Researcher: The target is a STAS domain-containing protein from Planctomycetota: MSLKDWSDNIILAELQDDPLFSDDLNSLHESVERRGGCHVVLDFAAVNYLNSSNIAKLLKLRKMMTSTALGKLRLCGIKTGVWGVFLVTGLDKIFDFCDDVPSGLASVQLS

The starting nanobody, numbered sequentially rather than by an antibody scheme, is: QVQLVESGGGLVQPGRSLRLSCAASGYDVRFSASAWYRQAPGKQRELVASIAFRDRTEYADSVKGRFTISRDNGKNTVYLQMNSLKPEDTAVYYCNVHLDEYWGQGTQVTVSS

Structure prediction before any mutation:
């Protein structure tokens, strides 16, 4: 379980390649749904590959968080090799990104 | 609440320049992809320019080399510099953030001889 309660209203998810990616995303969906709104920071530093199921779970998370209106979602630390997946799919236009986790955490604490 | 306010539109002669501004409040332009769209009367709204993470930009073919999208994180503002304006650039220009979520009210640009 790579999910951390960074603070009362911030979850930090330190993601890894499948199957851990999928396990963590499923747990995160449940946590966000249960709380009804919180900030989520996703750390991609250990993620080397994404498959179509991983992308679908990210999109589901985005939809859940958009509907709560109170939670910010930040994708941080995406490696160059993985970034191409976001570019060719157009996902770079619908998610919010930071270079690293400290920047991501700071960004959800502002405003 | 999130608010986007466009400004800088107007009536100009062909060949002149305008700079559009989109001032954001309630969200931070540093982390979000932002875009300018335009809609001429009787036409579908079309993408003009976008700026994404690490300032990666895209432009419609019709505006490449003439328009430049940028942002000023300190002012929380996205800009569209429009040079060498043509009558076919006449449209209402809209600021957009988070594809489908936040839109401004639009600013009219009219290029007439």

Modeller: The structures, and every judgment that a mutation strengthens, weakens or preserves binding, are computed rather than measured.

Researcher: Does A33Y in CDR1 make this nanobody a weaker binder?

Modeller: No, it is predicted to be a stronger one, and becomes the parent sequence. Alanine and tyrosine both rest against target Lys93, but the ring may cover more of its hydrocarbon stem. Binder Leu99 now meets that lysine too, although binder Ser32, Arg56 and Glu58 lose interactions.

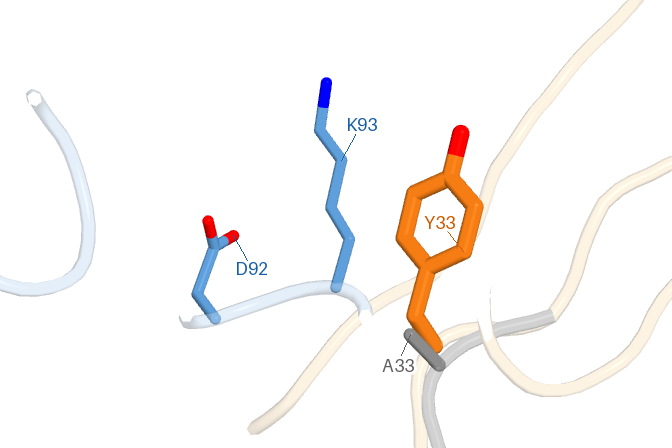
A33Y beside target Asp92 and Lys93, with the old side chain gray, the new one orange and target residues blue. In every panel, a dashed line is a polar contact in that particular model; the discussion ignores those that don't recur across predictions.

Researcher: With R56Y in CDR2, would the binder hold on more firmly?

Modeller: No, less firmly in the prediction, so Arg56 stays. The arginine only grazes target Leu87 and Asp92, and tyrosine finds no lasting partner. Binder His98 also shifts its hydrogen bond from target Asp96 to the Phe95 backbone. Losing positive charge near Asp92 may contribute.

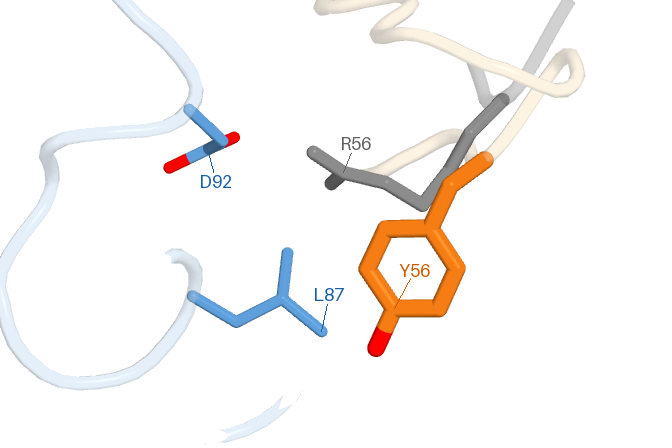
R56Y with target Leu87 and Asp92.

Researcher: Would swapping the parent sequence for the CDR1 candidate Y27S+Y33V improve our hit?

Modeller: No, it is a large predicted setback. In the parent, Tyr27 hydrogen-bonds to target Asp96 and Tyr33 lies against target Lys93. Without both rings the binder cannot be placed reliably, and neither mutation can be blamed alone.

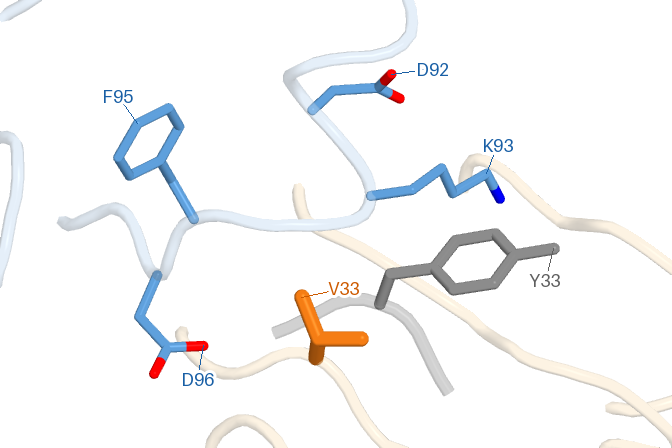
Y33V with target Asp92, Lys93, Phe95 and Asp96.

Researcher: In what direction, if any, would Y27K move binding?

Modeller: Sharply upward, as modelled, and it is carried forward. The tyrosine's hydrogen bond to target Asp96 becomes a lysine salt bridge, and binder Ser32 regains its hydrogen bond to the same aspartate. A positive partner seems to suit this carboxylate better than a neutral one.

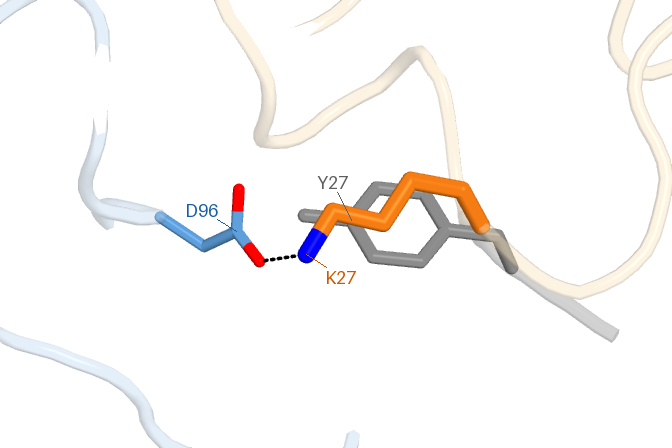
Y27K with target Asp96.

Researcher: Does Y33A+E101D, spanning CDR1 and CDR3, weaken the binder?

Modeller: Yes, predicted binding is much weaker. Binder position 33 still touches target Lys93, position 101 still pairs with target Arg62, and binder Arg56 and Glu58 recover their original contacts, so the contacts explain little. Undoing the earlier tyrosine gain is a plausible cost, but the shorter acid could also matter.

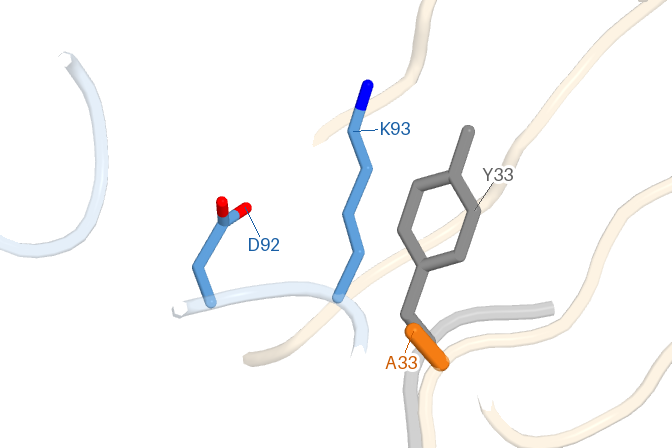
Y33A with target Asp92 and Lys93.

Researcher: Would the binder grip the target more firmly with E101R?

Modeller: No, the computed grip is less firm. Binder Glu101 forms a salt bridge with target Arg62, whereas arginine just leans on target Thr66, probably a poor exchange for a charge pair.

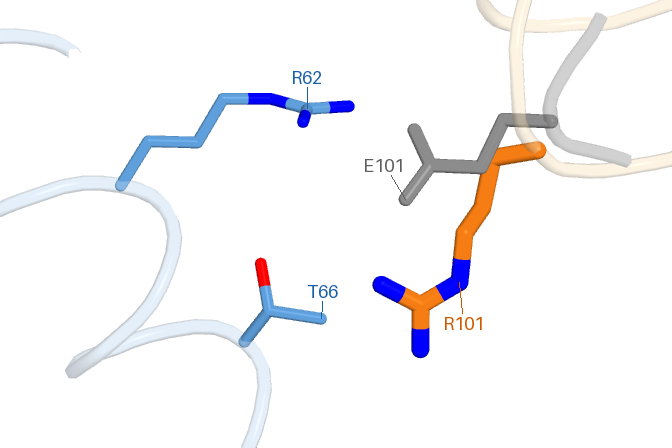
E101R with target Arg62 and Thr66.

Researcher: Would moving to S32G+L99E, in CDR1 and CDR3, be an improvement?

Modeller: Yes, a predicted improvement, and both join the parent sequence. Binder Glu99 keeps the leucine's packing and backbone hydrogen bond with target Lys93 and adds a salt bridge to it. Glycine gives up the serine's hydrogen bond to target Asp96. The new charge pair is a likely explanation, though this candidate does not isolate it.

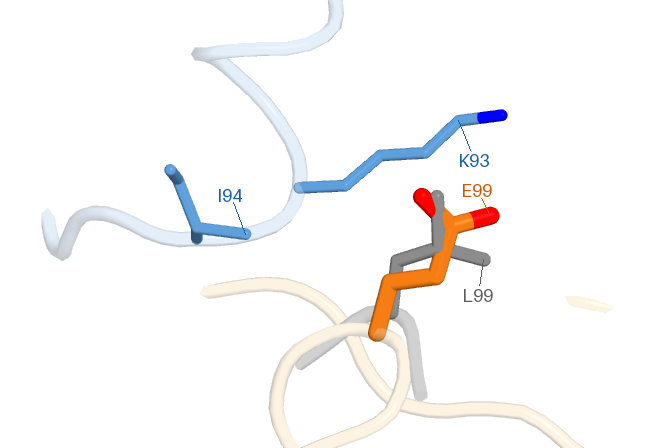
L99E with target Lys93 and Ile94.

Researcher: Which way, if at all, does R54H+H98N shift binding?

Modeller: Downward, by prediction. In CDR2, the salt bridge from Arg54 to target Asp99 becomes a hydrogen bond. In CDR3, His98 nestles against target Ile94 and Phe95 and hydrogen-bonds to Asp96 and the Ile94 backbone, while asparagine keeps only the Ile94 packing. Either loss could account for the drop.

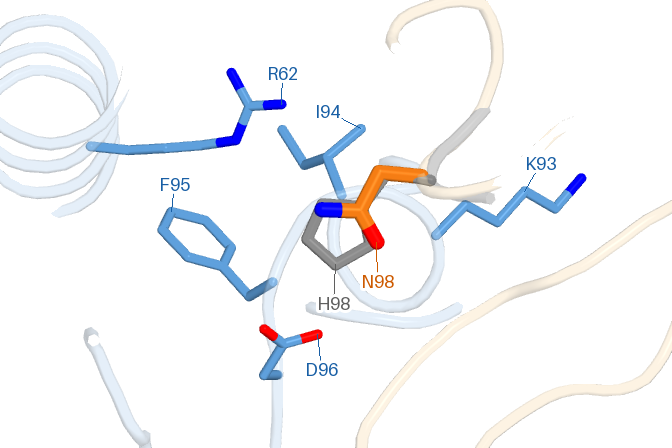
H98N with target Arg62 and Lys93 through Asp96.

Researcher: Is the F53V+H98W candidate a weaker binder?

Modeller: Yes, it is expected to be far weaker. Phe53, in CDR2, normally sits against target Trp83, Phe97, Cys98 and Asp99. Shrinking it while enlarging binder His98 leaves no trustworthy model of the complex, and this candidate cannot separate their effects.

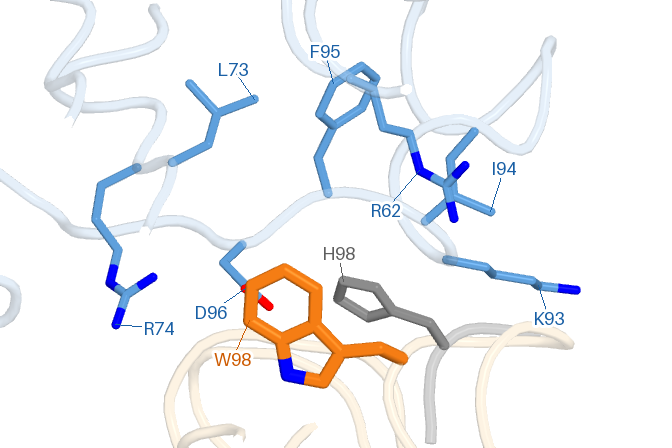
H98W, laid onto the earlier design's pose, with target Arg62, Arg74, Ile94, Phe95 and Asp96.

Researcher: Would Y102Q in CDR3 give a firmer hold?

Modeller: No, the modelled hold is far looser. Binder Tyr102 only brushes target Thr66, glutamine makes no consistent contact, and binder Asp100 even gains a salt bridge with target Arg62. These contacts do not explain so large a loss.

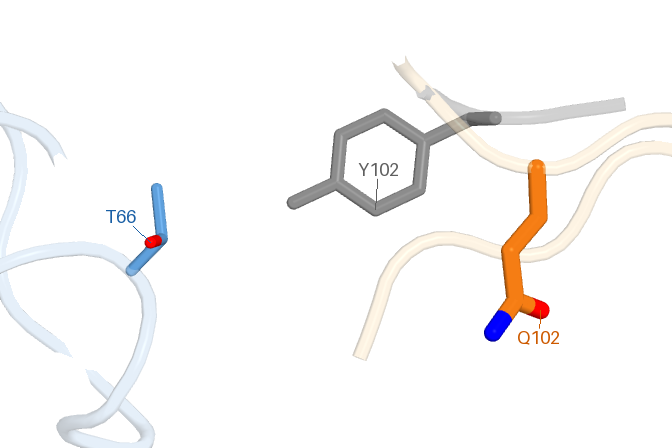
Y102Q with target Thr66.

Researcher: On the current parent sequence, would E101R improve our hit?

Modeller: No, it is predicted to be a lateral change, and Glu101 stays. The arginine gives up the salt bridge to target Arg62 and sits near its like charge, but packs against and hydrogen-bonds to target Thr66. Meanwhile binder Asp100 takes over the Arg62 pairing and touches target Ile94, which may explain why the earlier penalty disappears.

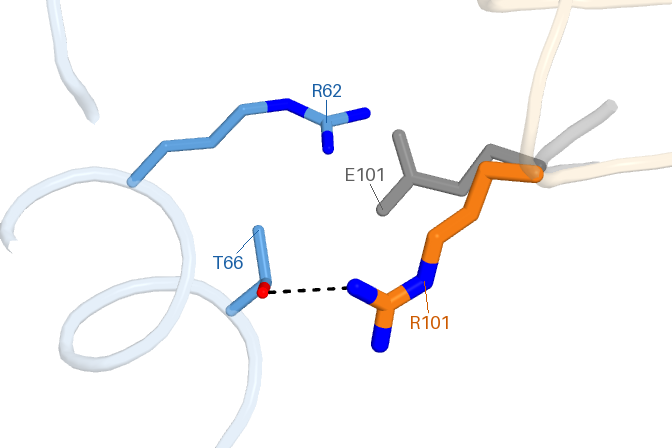
E101R with target Arg62 and Thr66.

Researcher: In what direction, if any, does Y102N take binding?

Modeller: Steeply downward in the prediction. Like glutamine, asparagine loses only a light touch on target Thr66. Perhaps the ring supports the binder's own CDR3 shape, a role that target contacts would not reveal.

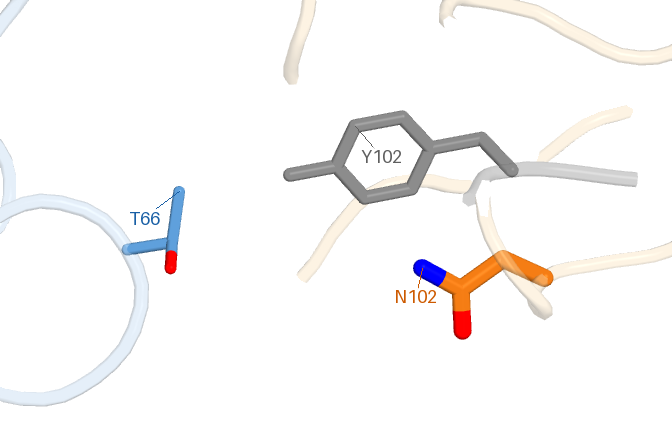
Y102N with target Thr66.

Researcher: Does R30E+G32S in CDR1 make a weaker binder?

Modeller: No, computed binding is essentially unchanged, and the parent sequence stands. Neither arginine nor glutamate at binder position 30 engages the target steadily, while Ser32 restores the hydrogen bond to target Asp96. Unless the two mutations cancel, this suggests that Glu99 mattered more than Gly32 in their shared gain.

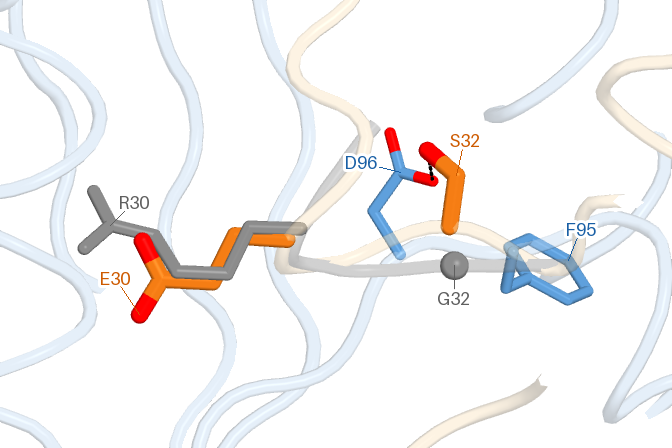
R30E+G32S with target Phe95 and Asp96.

Researcher: With F53L, would the binder hold the target more tightly?

Modeller: No, far less tightly, as predicted. Leucine is still hydrophobic, but no reliable binding arrangement emerges. The patch around target Trp83 and Phe97 may need the broad, flat face of an aromatic ring.

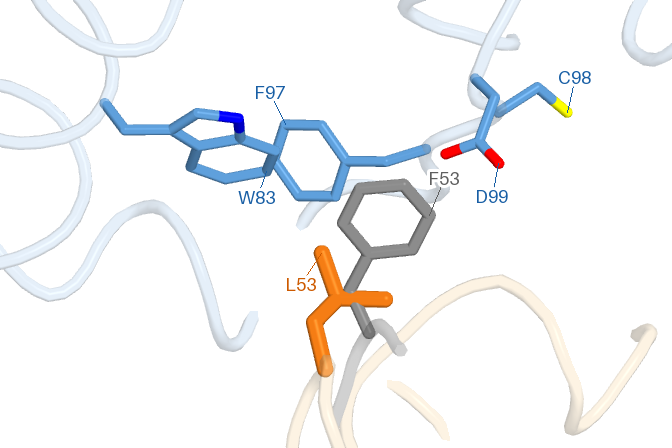
F53L with target Trp83, Phe97, Cys98 and Asp99.

Researcher: Would the F53I candidate improve on the parent sequence?

Modeller: No, it is a major computed setback. Isoleucine still reaches target Trp83 and Phe97 but loses Cys98 and Asp99, and binder Glu99 loses its salt bridge to target Lys93. The smaller, branched side chain appears to fill only part of the site.

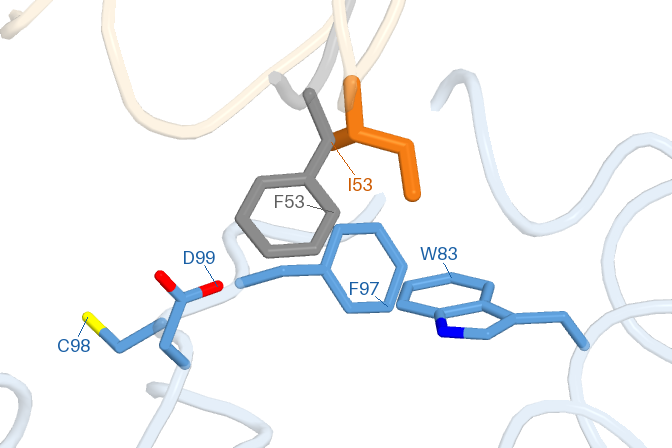
F53I with target Trp83, Phe97, Cys98 and Asp99.

Researcher: Which way, if any, would Y102F move binding?

Modeller: Predicted binding stays put, and Tyr102 is retained. Phenylalanine loses the faint contact with target Thr66 just as the two amides do, but without their penalty. That points to the ring, rather than the hydroxyl or that contact, as the important feature.

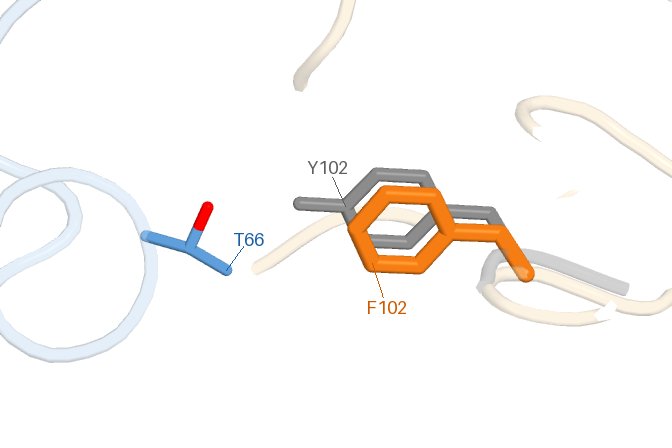
Y102F with target Thr66.

Researcher: Does H98W alone weaken the binder?

Modeller: No, modelled binding is about the same, so His98 stays. Tryptophan keeps the packing against target Ile94 and Phe95 and the hydrogen bond to Asp96. It trades the Ile94 backbone hydrogen bond for packing against target Arg62 and Asp96. This tolerance makes F53V the likelier cause of the loss with F53V+H98W.

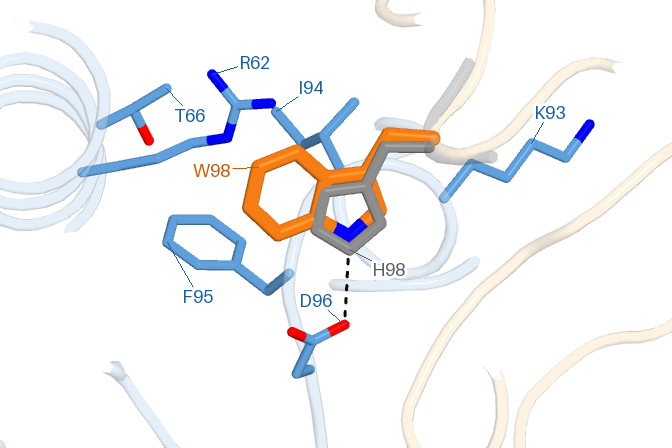
H98W with target Arg62, Thr66 and Lys93 through Asp96.

Researcher: Would F53M give the binder a firmer grip?

Modeller: No, the expected grip is much weaker. With methionine replacing the ring that lies against target Trp83, Phe97, Cys98 and Asp99, the binder's placement becomes uncertain. A long, flexible hydrophobic chain seems no substitute for phenylalanine's shape.

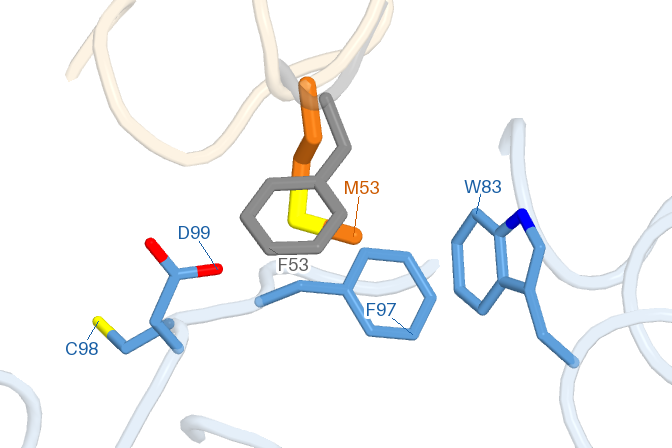
F53M, laid onto the earlier design's pose, with target Trp83, Phe97, Cys98 and Asp99.

Researcher: Would switching to G32E+R56L improve our hit?

Modeller: No, it is a severe predicted setback, with no dependable model of the complex. In the parent, Gly32 barely reaches target Phe95 and Asp96, and Arg56 now forms a salt bridge with target Asp92. Glutamate could crowd or repel Asp96, and leucine cannot keep the charge pair, so either or both may be responsible.

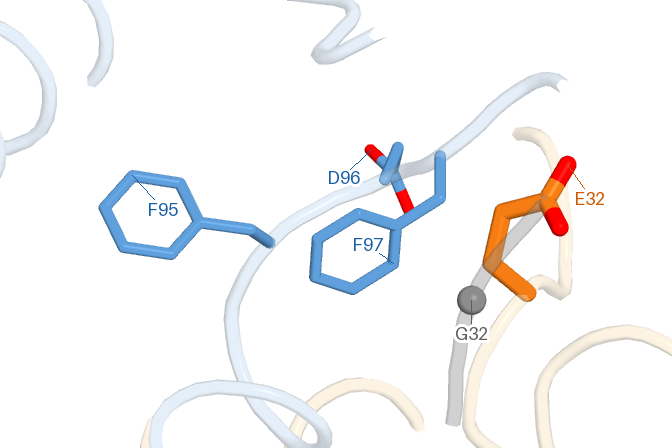
G32E with target Phe95, Asp96 and Phe97.

Researcher: Which design comes out best overall?

Modeller: The one carrying Y27K+S32G+A33Y+L99E, with a confidently modelled interface and far better predicted binding than the start: QVQLVESGGGLVQPGRSLRLSCAASGKDVRFGYSAWYRQAPGKQRELVASIAFRDRTEYADSVKGRFTISRDNGKNTVYLQMNSLKPEDTAVYYCNVHEDEYWGQGTQVTVSS

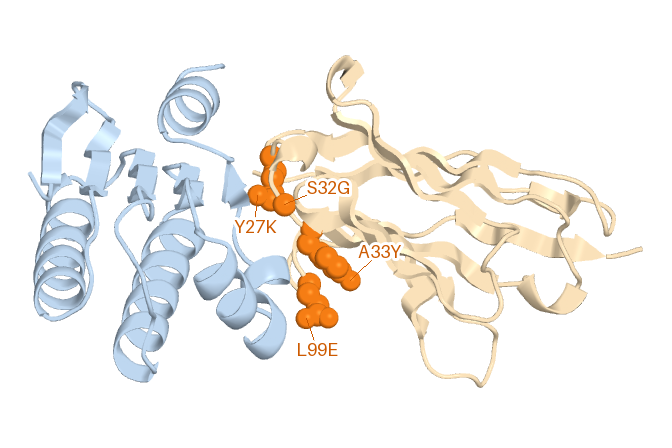
The final complex, with the target pale blue, the binder pale orange and the side chains that differ from the start as orange spheres.

Researcher: What does this target want from a binder?

Modeller: The predictions favor aromatic packing combined with matched charges. Binder Phe53 covers the patch at target Trp83 and Phe97, and tyrosine is preferred to alanine at binder position 33, against target Lys93. Binder Phe31, never varied, touches target Arg74, Asp96, Cys98 and Ser107 and shares a backbone hydrogen bond with Phe97. Binder position 98 accepts histidine or tryptophan, rings that can both pack and hydrogen-bond.

The target's Asp96, Asp99 and Asp92 pair with binder Lys27, Arg54 and Arg56 respectively, while its Lys93 and Arg62 pair with binder Glu99 and Glu101. Lys27 has the clearest individual support, and Glu101 seems replaceable when binder Asp100 takes over its partner.

The predictions argue against non-aromatic replacements for binder Phe53, against polar amides in place of the ring at binder position 102, and against giving up Arg56. Less certainly, since these come from paired mutations, they discourage histidine at binder position 54, asparagine at 98 and an acid at 32, beside target Asp96.